The binder covers a patch of the target made of helix faces, the exposed edge of a β-strand and the loop leading into that strand. The target is a PTS EIIB type-3 domain-containing protein from Coriobacteriaceae, possibly a single domain of it, and the binder is a nanobody. Every structure and outcome here is a computer prediction, and no binding was measured.

Target: MKWMLCCFAGMTTSILGAKLEEEARGRGLDVEVKVFPIAEAESAMDGMQAILLGPHVKYMAEELAKTAGDIPIYIIPPQDFGMMNTKKIVDAVLEAIG

Starting nanobody: EVQLVESGGGLVQAGGSLRLSCAASGRTSILRVMGWFRQAPGKERTFVARINLRNGSTYYADSVKGRFTISRDNAKNTVYLQMNSLKPEDTAIYYCAAGVALSDDEDFGYWGQGTQVTVSS

Here is the predicted structure of the unmutated complex.
């Protein structure tokens, strides 16, 4: 599975992506988290099974939904983003996928 | 771009039942979630229930769990709230809400005008 993670660029976002992959692997899931700037999200979303938005870019959710087709969009809560609560984030993304 | 219209509110005695409907129109293909909120007089609006429009999974506030059931008819772009075993504390304006993304903070972008539910003792 491929998940898109969009936040403002930075080391925190890349670290969160790697920790999400590690949490998913611990559950026996083969997940690759691809980090993109929000400005590149629409052109990069093809082939993704989920789009994860950091709290600072949640304002883009409606625009992305217009082009995402059936790809689910999940907005990461600020506290889970800041604390890197990967167990809760993975749970929520899997629920969004179904 | 998305409009939500609630119906089915009214006056009911405690212990009774009501079924609310919410019809979505417009650009409904972008919607991922619909749900219900309520606002009692003088109180802040609080979450009641939501349903994932893609997979049908549901989530309820503790105060209504076991008494209320949210369901959907995707062909009609409509969600329902079946309210059983109603209590005077359930008296509120009930609002339909819809969103383009799932979020644990229950942040919805589209709202209906609300329908009054009054439960008399």
């Amino acid at each position: 599975m491929k998940w898109m993670l969009c936040c403002f660029a930075g080391m925190t976002t890349s670290i969160l992506g790697a920790k999400l992959e590690e949490e998913a692997r611990g559950r026996g899931l083969d997940v690759e988290v691809k980090v993109f700037p929000i400005a590149e999200a629409e052109s990069a979303m093809d082939g993704m099974q989920a789009i994860l938005l950091g709290p600072h870019v949640k304002y883009m959710a409606e625009e992305l939904a217009k082009t995402a087709g059936d790809i689910p969009i999940y907005i990461i809560p600020p506290q889970d983003f800041g604390m890197m609560n990967t167990k809760k984030i993975v749970d929520a993304v899997l629920e969004a996928i179904g | 771009e998305v409009q939500l219209v609630e119906s089915g509110g009214g006056l009911v005695q405690a212990g009774g039942s009501l079924r609310l409907s919410c019809a979505a129109s417009g650009r409904t293909s972008i919607l991922r979630v619909m749900g219900w909120f309520r606002q009692a007089p003088g109180k802040e609006r609080t979450f009641v229930a939501r349903i994932n429009l893609r997979n049908g999974s549901t989530y309820y506030a503790d105060s209504v769990k076991g008494r209320f059931t949210i369901s959907r008819d995707n062909a009609k772009n409509t969600v329902y709230l079946q309210m059983n075993s109603l209590k005077p504390e359930d008296t509120a304006i009930y609002y339909c809400a819809a969103g383009v993304a799932l979020s644990d903070d229950e942040d919805f972008g589209y709202w209906g005008q609300g329908t009054q539910v009054t439960v008399s003792s």

Numbering is sequential along each chain and follows no antibody scheme. Each mutant is made from the best design so far and compared with it.

Q: Does changing Ser103 to Thr and Asp104 to Ser, in the binder's CDR3, weaken or strengthen predicted binding?

A: Neither; it is about steady, and the starting design stays. Position 103 only grazes the target either way. Ser104 gives up a hydrogen bond to target Tyr74 and a salt bridge to Lys88, but also escapes the like charge of Asp80, so the effects may cancel.

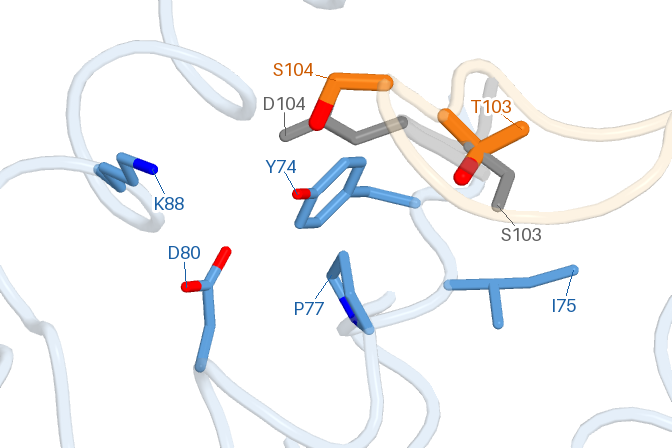
Asp104 to Ser and Ser103 to Thr near target Tyr74, Asp80 and Lys88, with old side chains gray, new ones orange and target residues blue. In every panel, a dashed line is a polar contact in that particular model; some don't hold up in repeat predictions, and the text doesn't count them.

Q: What happens to predicted affinity with Arg32 to Lys in CDR1 and Ser57 to Asn in CDR2?

A: It rises, and both mutations are kept. Lys32 still hydrogen-bonds to the backbone of target Gly69, though not Ile71, and position 57 still only brushes Glu95. Binder Arg54 trades its salt bridge with target Asp70 for backbone hydrogen bonds at Ala96 and Ile97. That shift may help, but neither mutation can be credited alone.

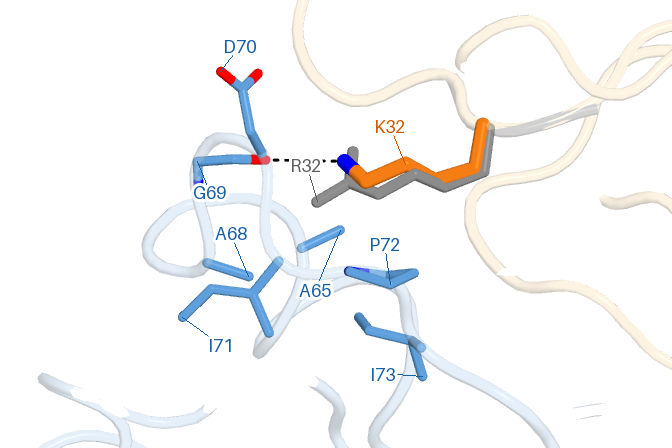
Arg32 to Lys beside target Gly69 and Ile71.

Q: Is the interaction likely to be reinforced by Arg27 to Asp in CDR1 and Asn55 to Trp in CDR2?

A: No, it is likely badly undermined, and the binder cannot be placed reliably. Asp27 might seem a better neighbour than arginine for target Lys66, but bulky Trp55 replaces an asparagine that hydrogen-bonds to the backbone of Glu95. Either could be responsible.

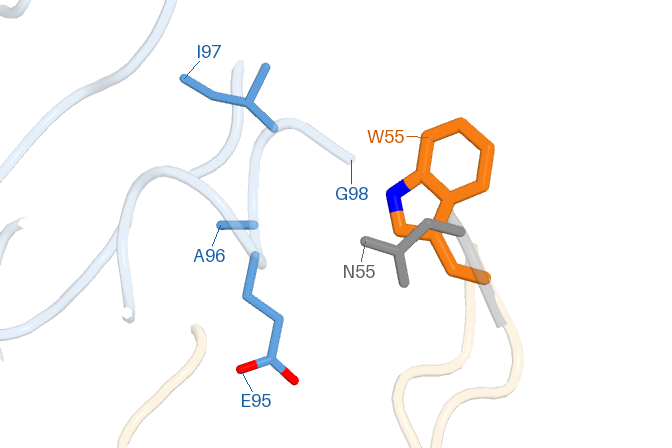
Asn55 to Trp near target Glu95 through Gly98.

Q: Does Ser103 to Leu weaken or strengthen modelled binding?

A: It weakens it. Serine now rests against target Ile75, whereas the larger leucine only skims Tyr74 and Ile75. Binder Arg54 also loses contacts at target Ala96 and Ile97, suggesting that the bulk shifts the binder.

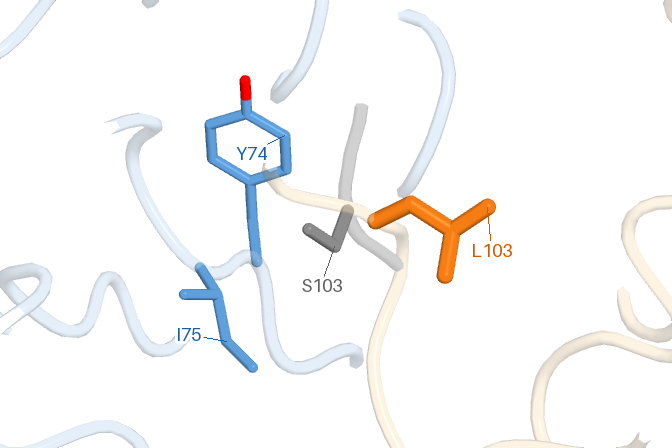
Ser103 to Leu beside target Tyr74 and Ile75.

Q: What happens to computed affinity with Asn55 to Tyr and Asp104 to Ile?

A: It falls sharply, leaving no dependable complex. The mutant removes the asparagine that bonds to target Glu95 and the charge that pairs with Lys88. An earlier mutant tolerated losing that charge, which casts some suspicion on Tyr55, though isoleucine could bring its own problems.

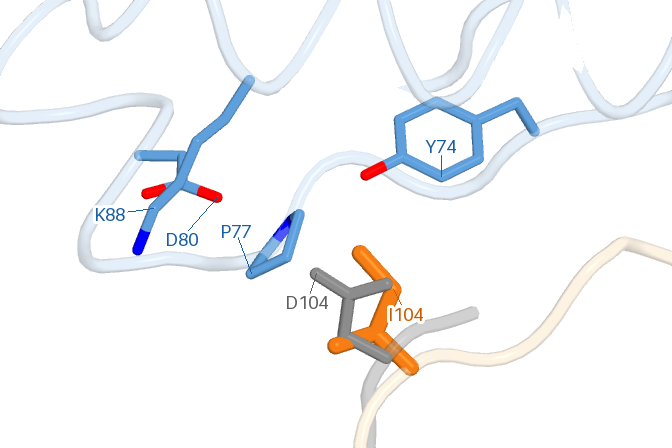
Asp104 to Ile near target Pro77, Asp80 and Lys88.

Q: Is the interaction likely to be reinforced by Val100 to Ile in CDR3?

A: No, it is likely severely undermined, with no credible binding position. Valine nestles against Ala61, Glu62 and Ala65 on a target helix. Isoleucine adds just one carbon, so the fit appears very tight.

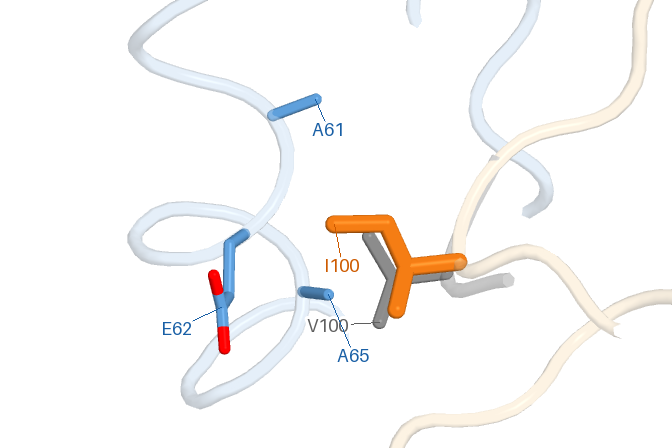
Val100 to Ile against target Ala61, Glu62 and Ala65.

Q: Does Lys32 to Gln weaken or strengthen predicted binding?

A: It strengthens it, and Gln32 is carried forward. Lysine reaches only the backbone of target Gly69; glutamine hydrogen-bonds to the backbone of Ile71 and Ile73 and lies against Pro72 and Ile73. Its amide can both donate and accept hydrogen bonds, which probably suits an exposed strand edge. Binder Arg54 moves over to target Gly69 and Asp70.

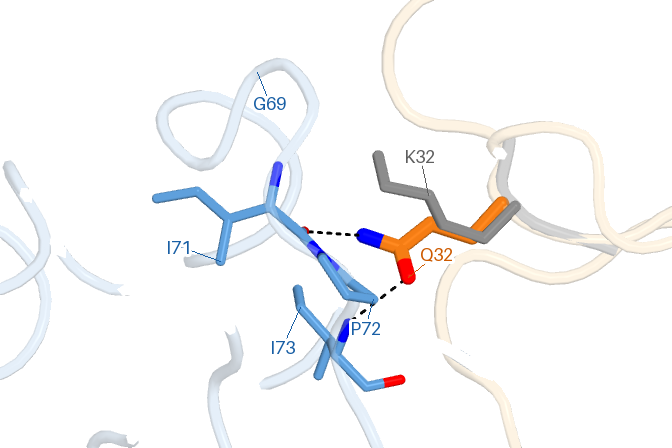
Lys32 to Gln near target Gly69, Ile71, Pro72 and Ile73.

Q: What happens to expected affinity with Val100 to Trp and Ser103 to Asp?

A: It drops steeply, and the binder's placement becomes uncertain. Tryptophan probably cannot fit valine's place on the target helix. Asp103 also adds a charge where serine only grazed target Tyr74 and Ile75, and the two effects cannot be separated.

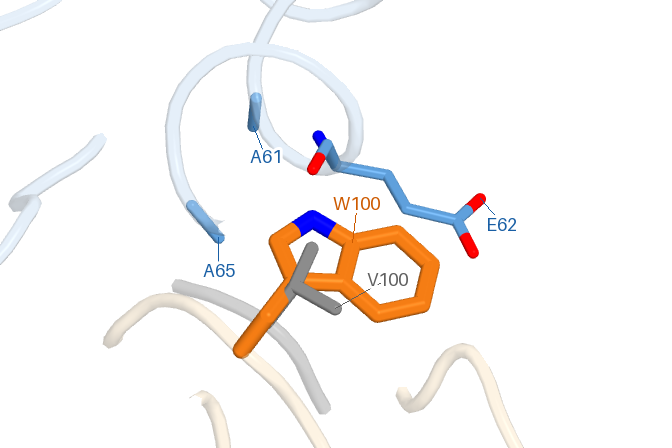
Val100 to Trp against target Ala61, Glu62 and Ala65.

Q: Is the interaction likely to be reinforced by Val100 to Ala and Leu102 to Pro?

A: No, it is likely much weaker, with no trustworthy complex. Binder Leu102 pairs backbone to backbone with target Ile73 and Ile75, and proline lacks the amide hydrogen such pairing uses. Alanine also offers the target helix less surface than valine. Both may contribute.

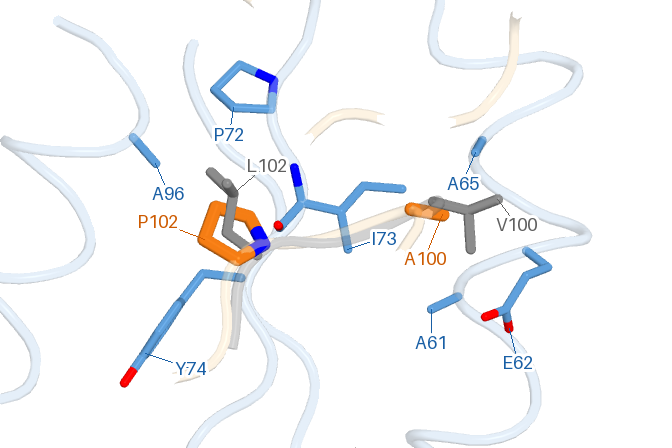
Leu102 to Pro and Val100 to Ala near target Ala61, Ala65 and Ile73.

Q: Does changing Gln32 to Leu and Asn55 to Asp weaken or strengthen modelled binding?

A: It weakens it greatly, and no reliable arrangement emerges. Both side chains lose the ability to donate hydrogen bonds, plausibly needed at the backbone of target Ile71 and Ile73 for position 32, and of Glu95 and Ala96 for position 55.

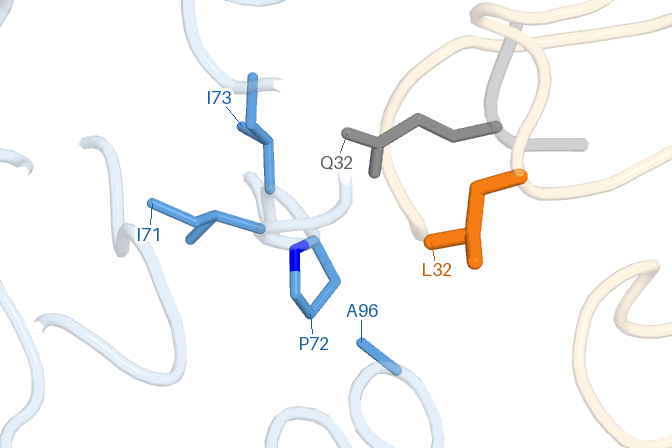
Gln32 to Leu beside target Ile71, Pro72 and Ile73.

Q: What happens to predicted affinity with Gln32 to Pro and Val100 to Ala?

A: It falls far, again without a dependable complex. Proline cannot reproduce glutamine's bonds to the target strand and may distort CDR1, while alanine reaches less of the helix. Neither is tested alone.

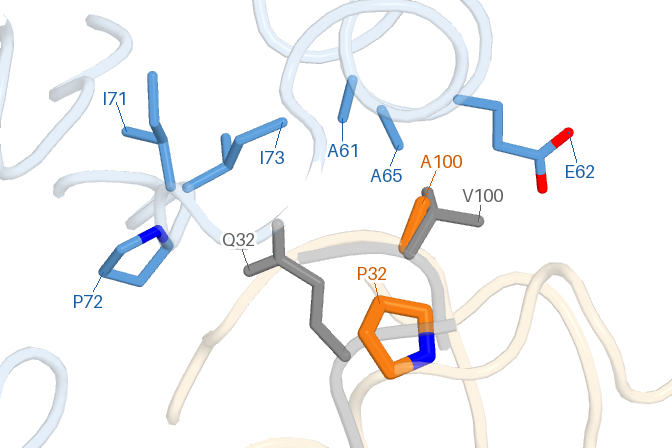
Val100 to Ala and Gln32 to Pro near target Ala61, Ala65, Ile71 and Ile73.

Q: Is the interaction likely to be reinforced by Asn57 to Tyr?

A: No, it is likely strongly undermined. In the best design so far, Asn57 hydrogen-bonds to the backbone of target Glu95; tyrosine merely leans on that residue. Binder Asn52 also loses its bond to target Ala96, so the ring may displace CDR2. A regained salt bridge from binder Arg54 to target Asp70 does not compensate.

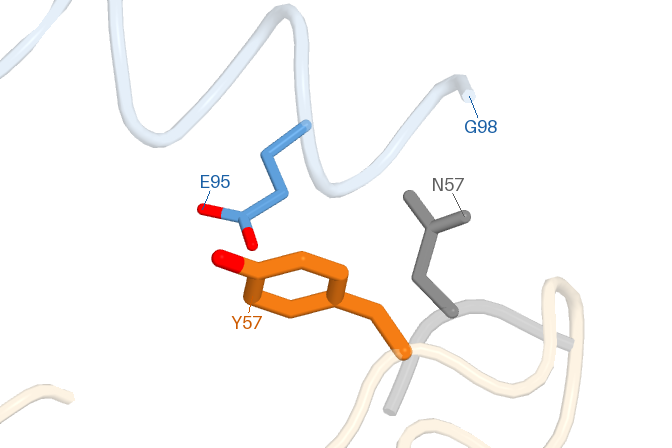
Asn57 to Tyr near target Glu95 and Gly98.

Q: Does changing Gln32 to Arg and Asn55 to His weaken or strengthen computed binding?

A: It weakens it greatly. His55 preserves asparagine's contacts, but Arg32 leaves the target strand for the backbone of Ala65 and Gly69. Binder Arg54 and Asn57 also lose hydrogen bonds, although binder Arg50 gains a salt bridge to target Glu95. Leaving the strand is a plausible cause, but histidine may share the blame.

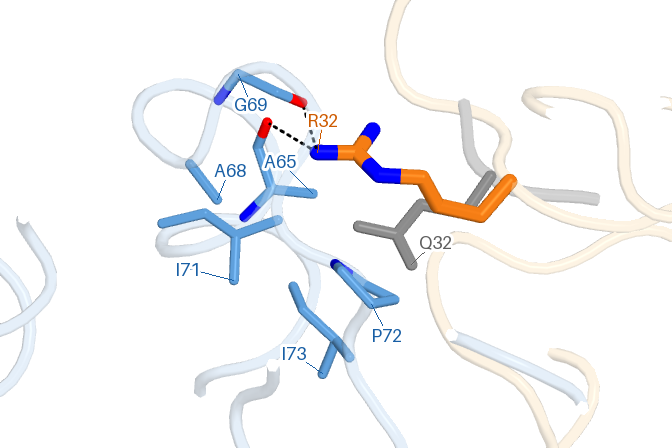
Gln32 to Arg near target Ala65, Gly69, Ile71 and Ile73.

Q: What happens to predicted affinity with Arg54 to Gln in CDR2?

A: It falls. Glutamine still touches target Asp70 but loses the hydrogen bond to the backbone of Gly69. Arginine's reach and positive charge probably suit this acidic loop better.

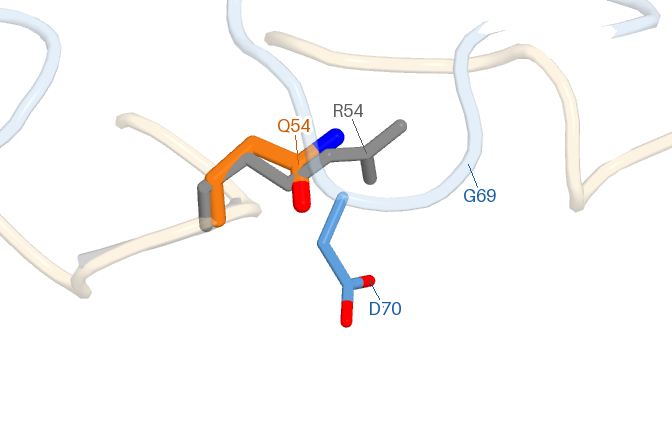
Arg54 to Gln beside target Gly69 and Asp70.

Q: Is the interaction likely to be reinforced by Ser103 to Gly and Asp107 to Glu in CDR3?

A: Yes, likely reinforced, and both are kept. The longer Glu107 retains the salt bridge to target Lys58 and also reaches Ile75. Gly103 touches little, but may let the loop settle: binder Leu102 now meets target Tyr74, while binder Asp104 parts from target Asp80 and Lys88. The gain belongs to the pair.

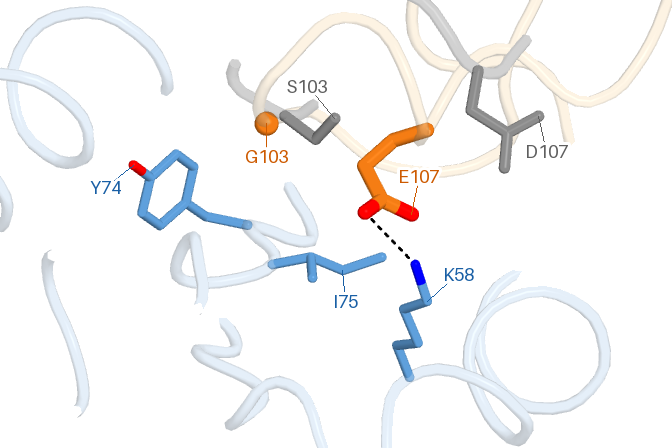
Asp107 to Glu and Ser103 to Gly near target Lys58, Tyr74 and Ile75.

Q: Does Val100 to Tyr weaken or strengthen modelled binding?

A: It weakens it greatly. Tyrosine still touches target Ala61 and Glu62, but binder Ile30, Asn52 and Leu102 each lose contact with part of the target. The ring may prop the interface open.

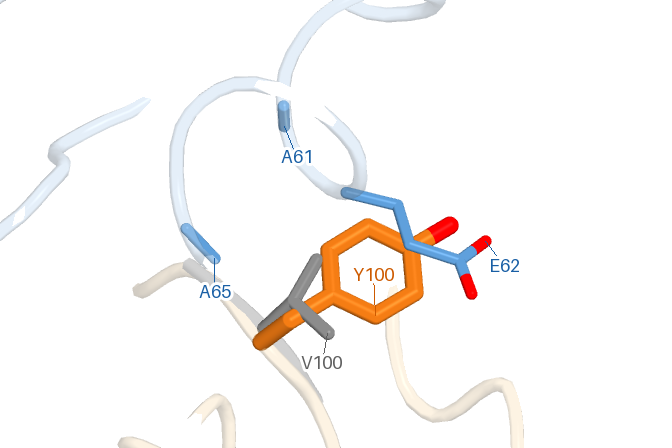
Val100 to Tyr against target Ala61, Glu62 and Ala65.

Q: What happens to expected affinity with Arg54 to Lys and Glu107 to Phe?

A: It falls sharply. Lys54 keeps arginine's contacts with target Gly69 and Asp70. Phe107 still meets target Ile75 but cannot form a salt bridge with Lys58, the likelier source of the loss.

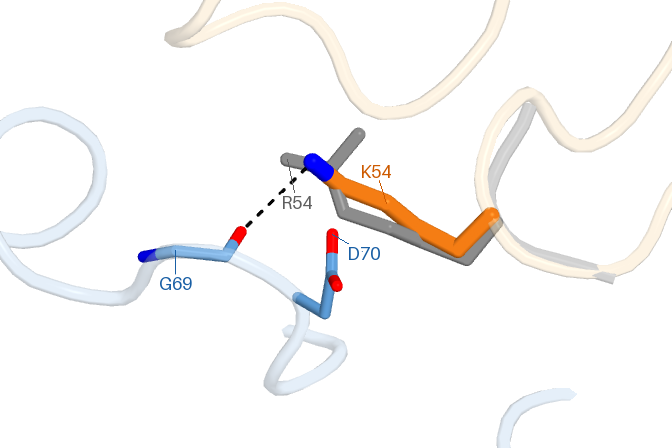
Arg54 to Lys beside target Gly69 and Asp70.

Q: Is the interaction likely to be reinforced by Glu107 to Arg?

A: No, it is likely badly undermined. The contacts with target Lys58 and Ile75 disappear, and arginine finds no lasting partner, probably because Lys58 repels it. Binder Leu102 also slips off target Tyr74.

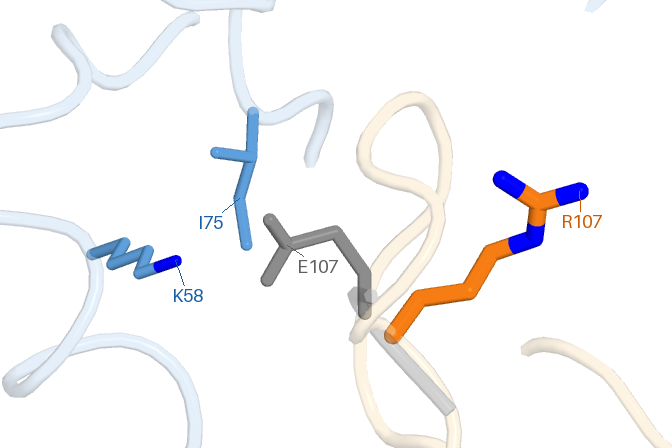
Glu107 to Arg near target Lys58 and Ile75.

Q: Does changing Arg54 to Lys and Glu107 to Asp weaken or strengthen predicted binding?

A: It weakens it, though less than pairing Lys54 with Phe107, which supports the need for an acid at 107. Asp107 keeps its contacts with target Lys58 and Ile75, and Lys54 even adds a salt bridge to Asp70. Apart from binder Leu102 leaving target Tyr74, the contacts do little to explain the decline.

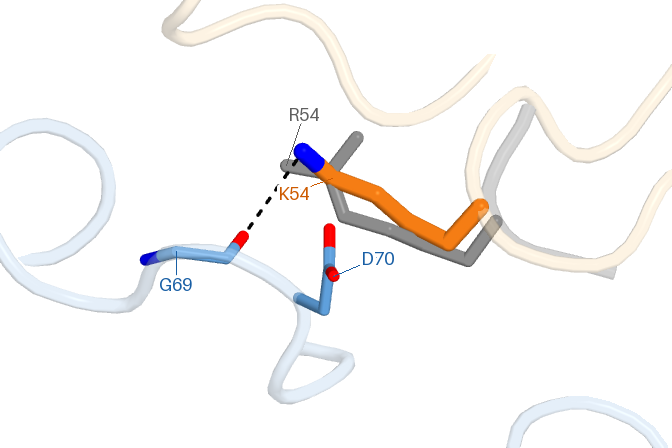
Arg54 to Lys near target Gly69 and Asp70.

The best design overall carries Gln32, Asn57, Gly103 and Glu107. It is predicted to bind far better than the starting nanobody, with a confidently modelled interface.

Final nanobody: EVQLVESGGGLVQAGGSLRLSCAASGRTSILQVMGWFRQAPGKERTFVARINLRNGNTYYADSVKGRFTISRDNAKNTVYLQMNSLKPEDTAIYYCAAGVALGDDEEFGYWGQGTQVTVSS

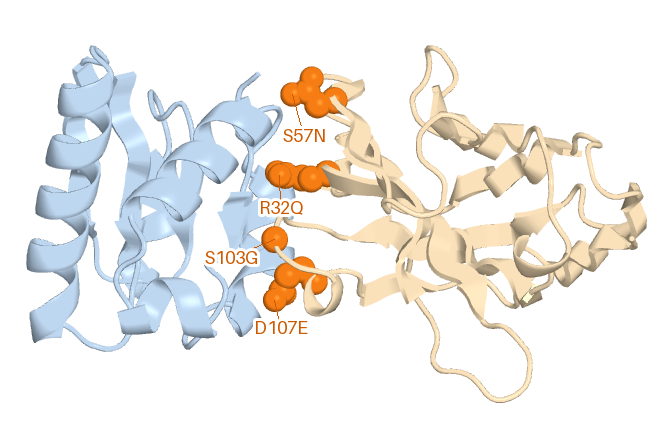
The whole final complex, with the target pale blue, the binder pale orange and side chains that differ from the start as orange spheres.

The predictions favor a binder that satisfies this target's exposed backbone. At the strand edge, binder Leu102 pairs with target Ile73 and Ile75, and a glutamine at 32 bonds to Ile71 and Ile73. Small polar side chains, here asparagines at binder 52, 55 and 57, suit the backbone of target Glu95 and Ala96, and arginine at 54 suits the Gly69 and Asp70 loop. Position 100 favors valine against the target helix, and 107 favors an acid facing target Lys58, with glutamate alongside Gly103 the best combination tried.

The predictions argue against anything larger than valine at 100, leucine at 103, tyrosine at 57 and a positive charge at 107. Aromatic rings at 55 and prolines at 32 or 102 also look risky, though they appear only alongside other mutations.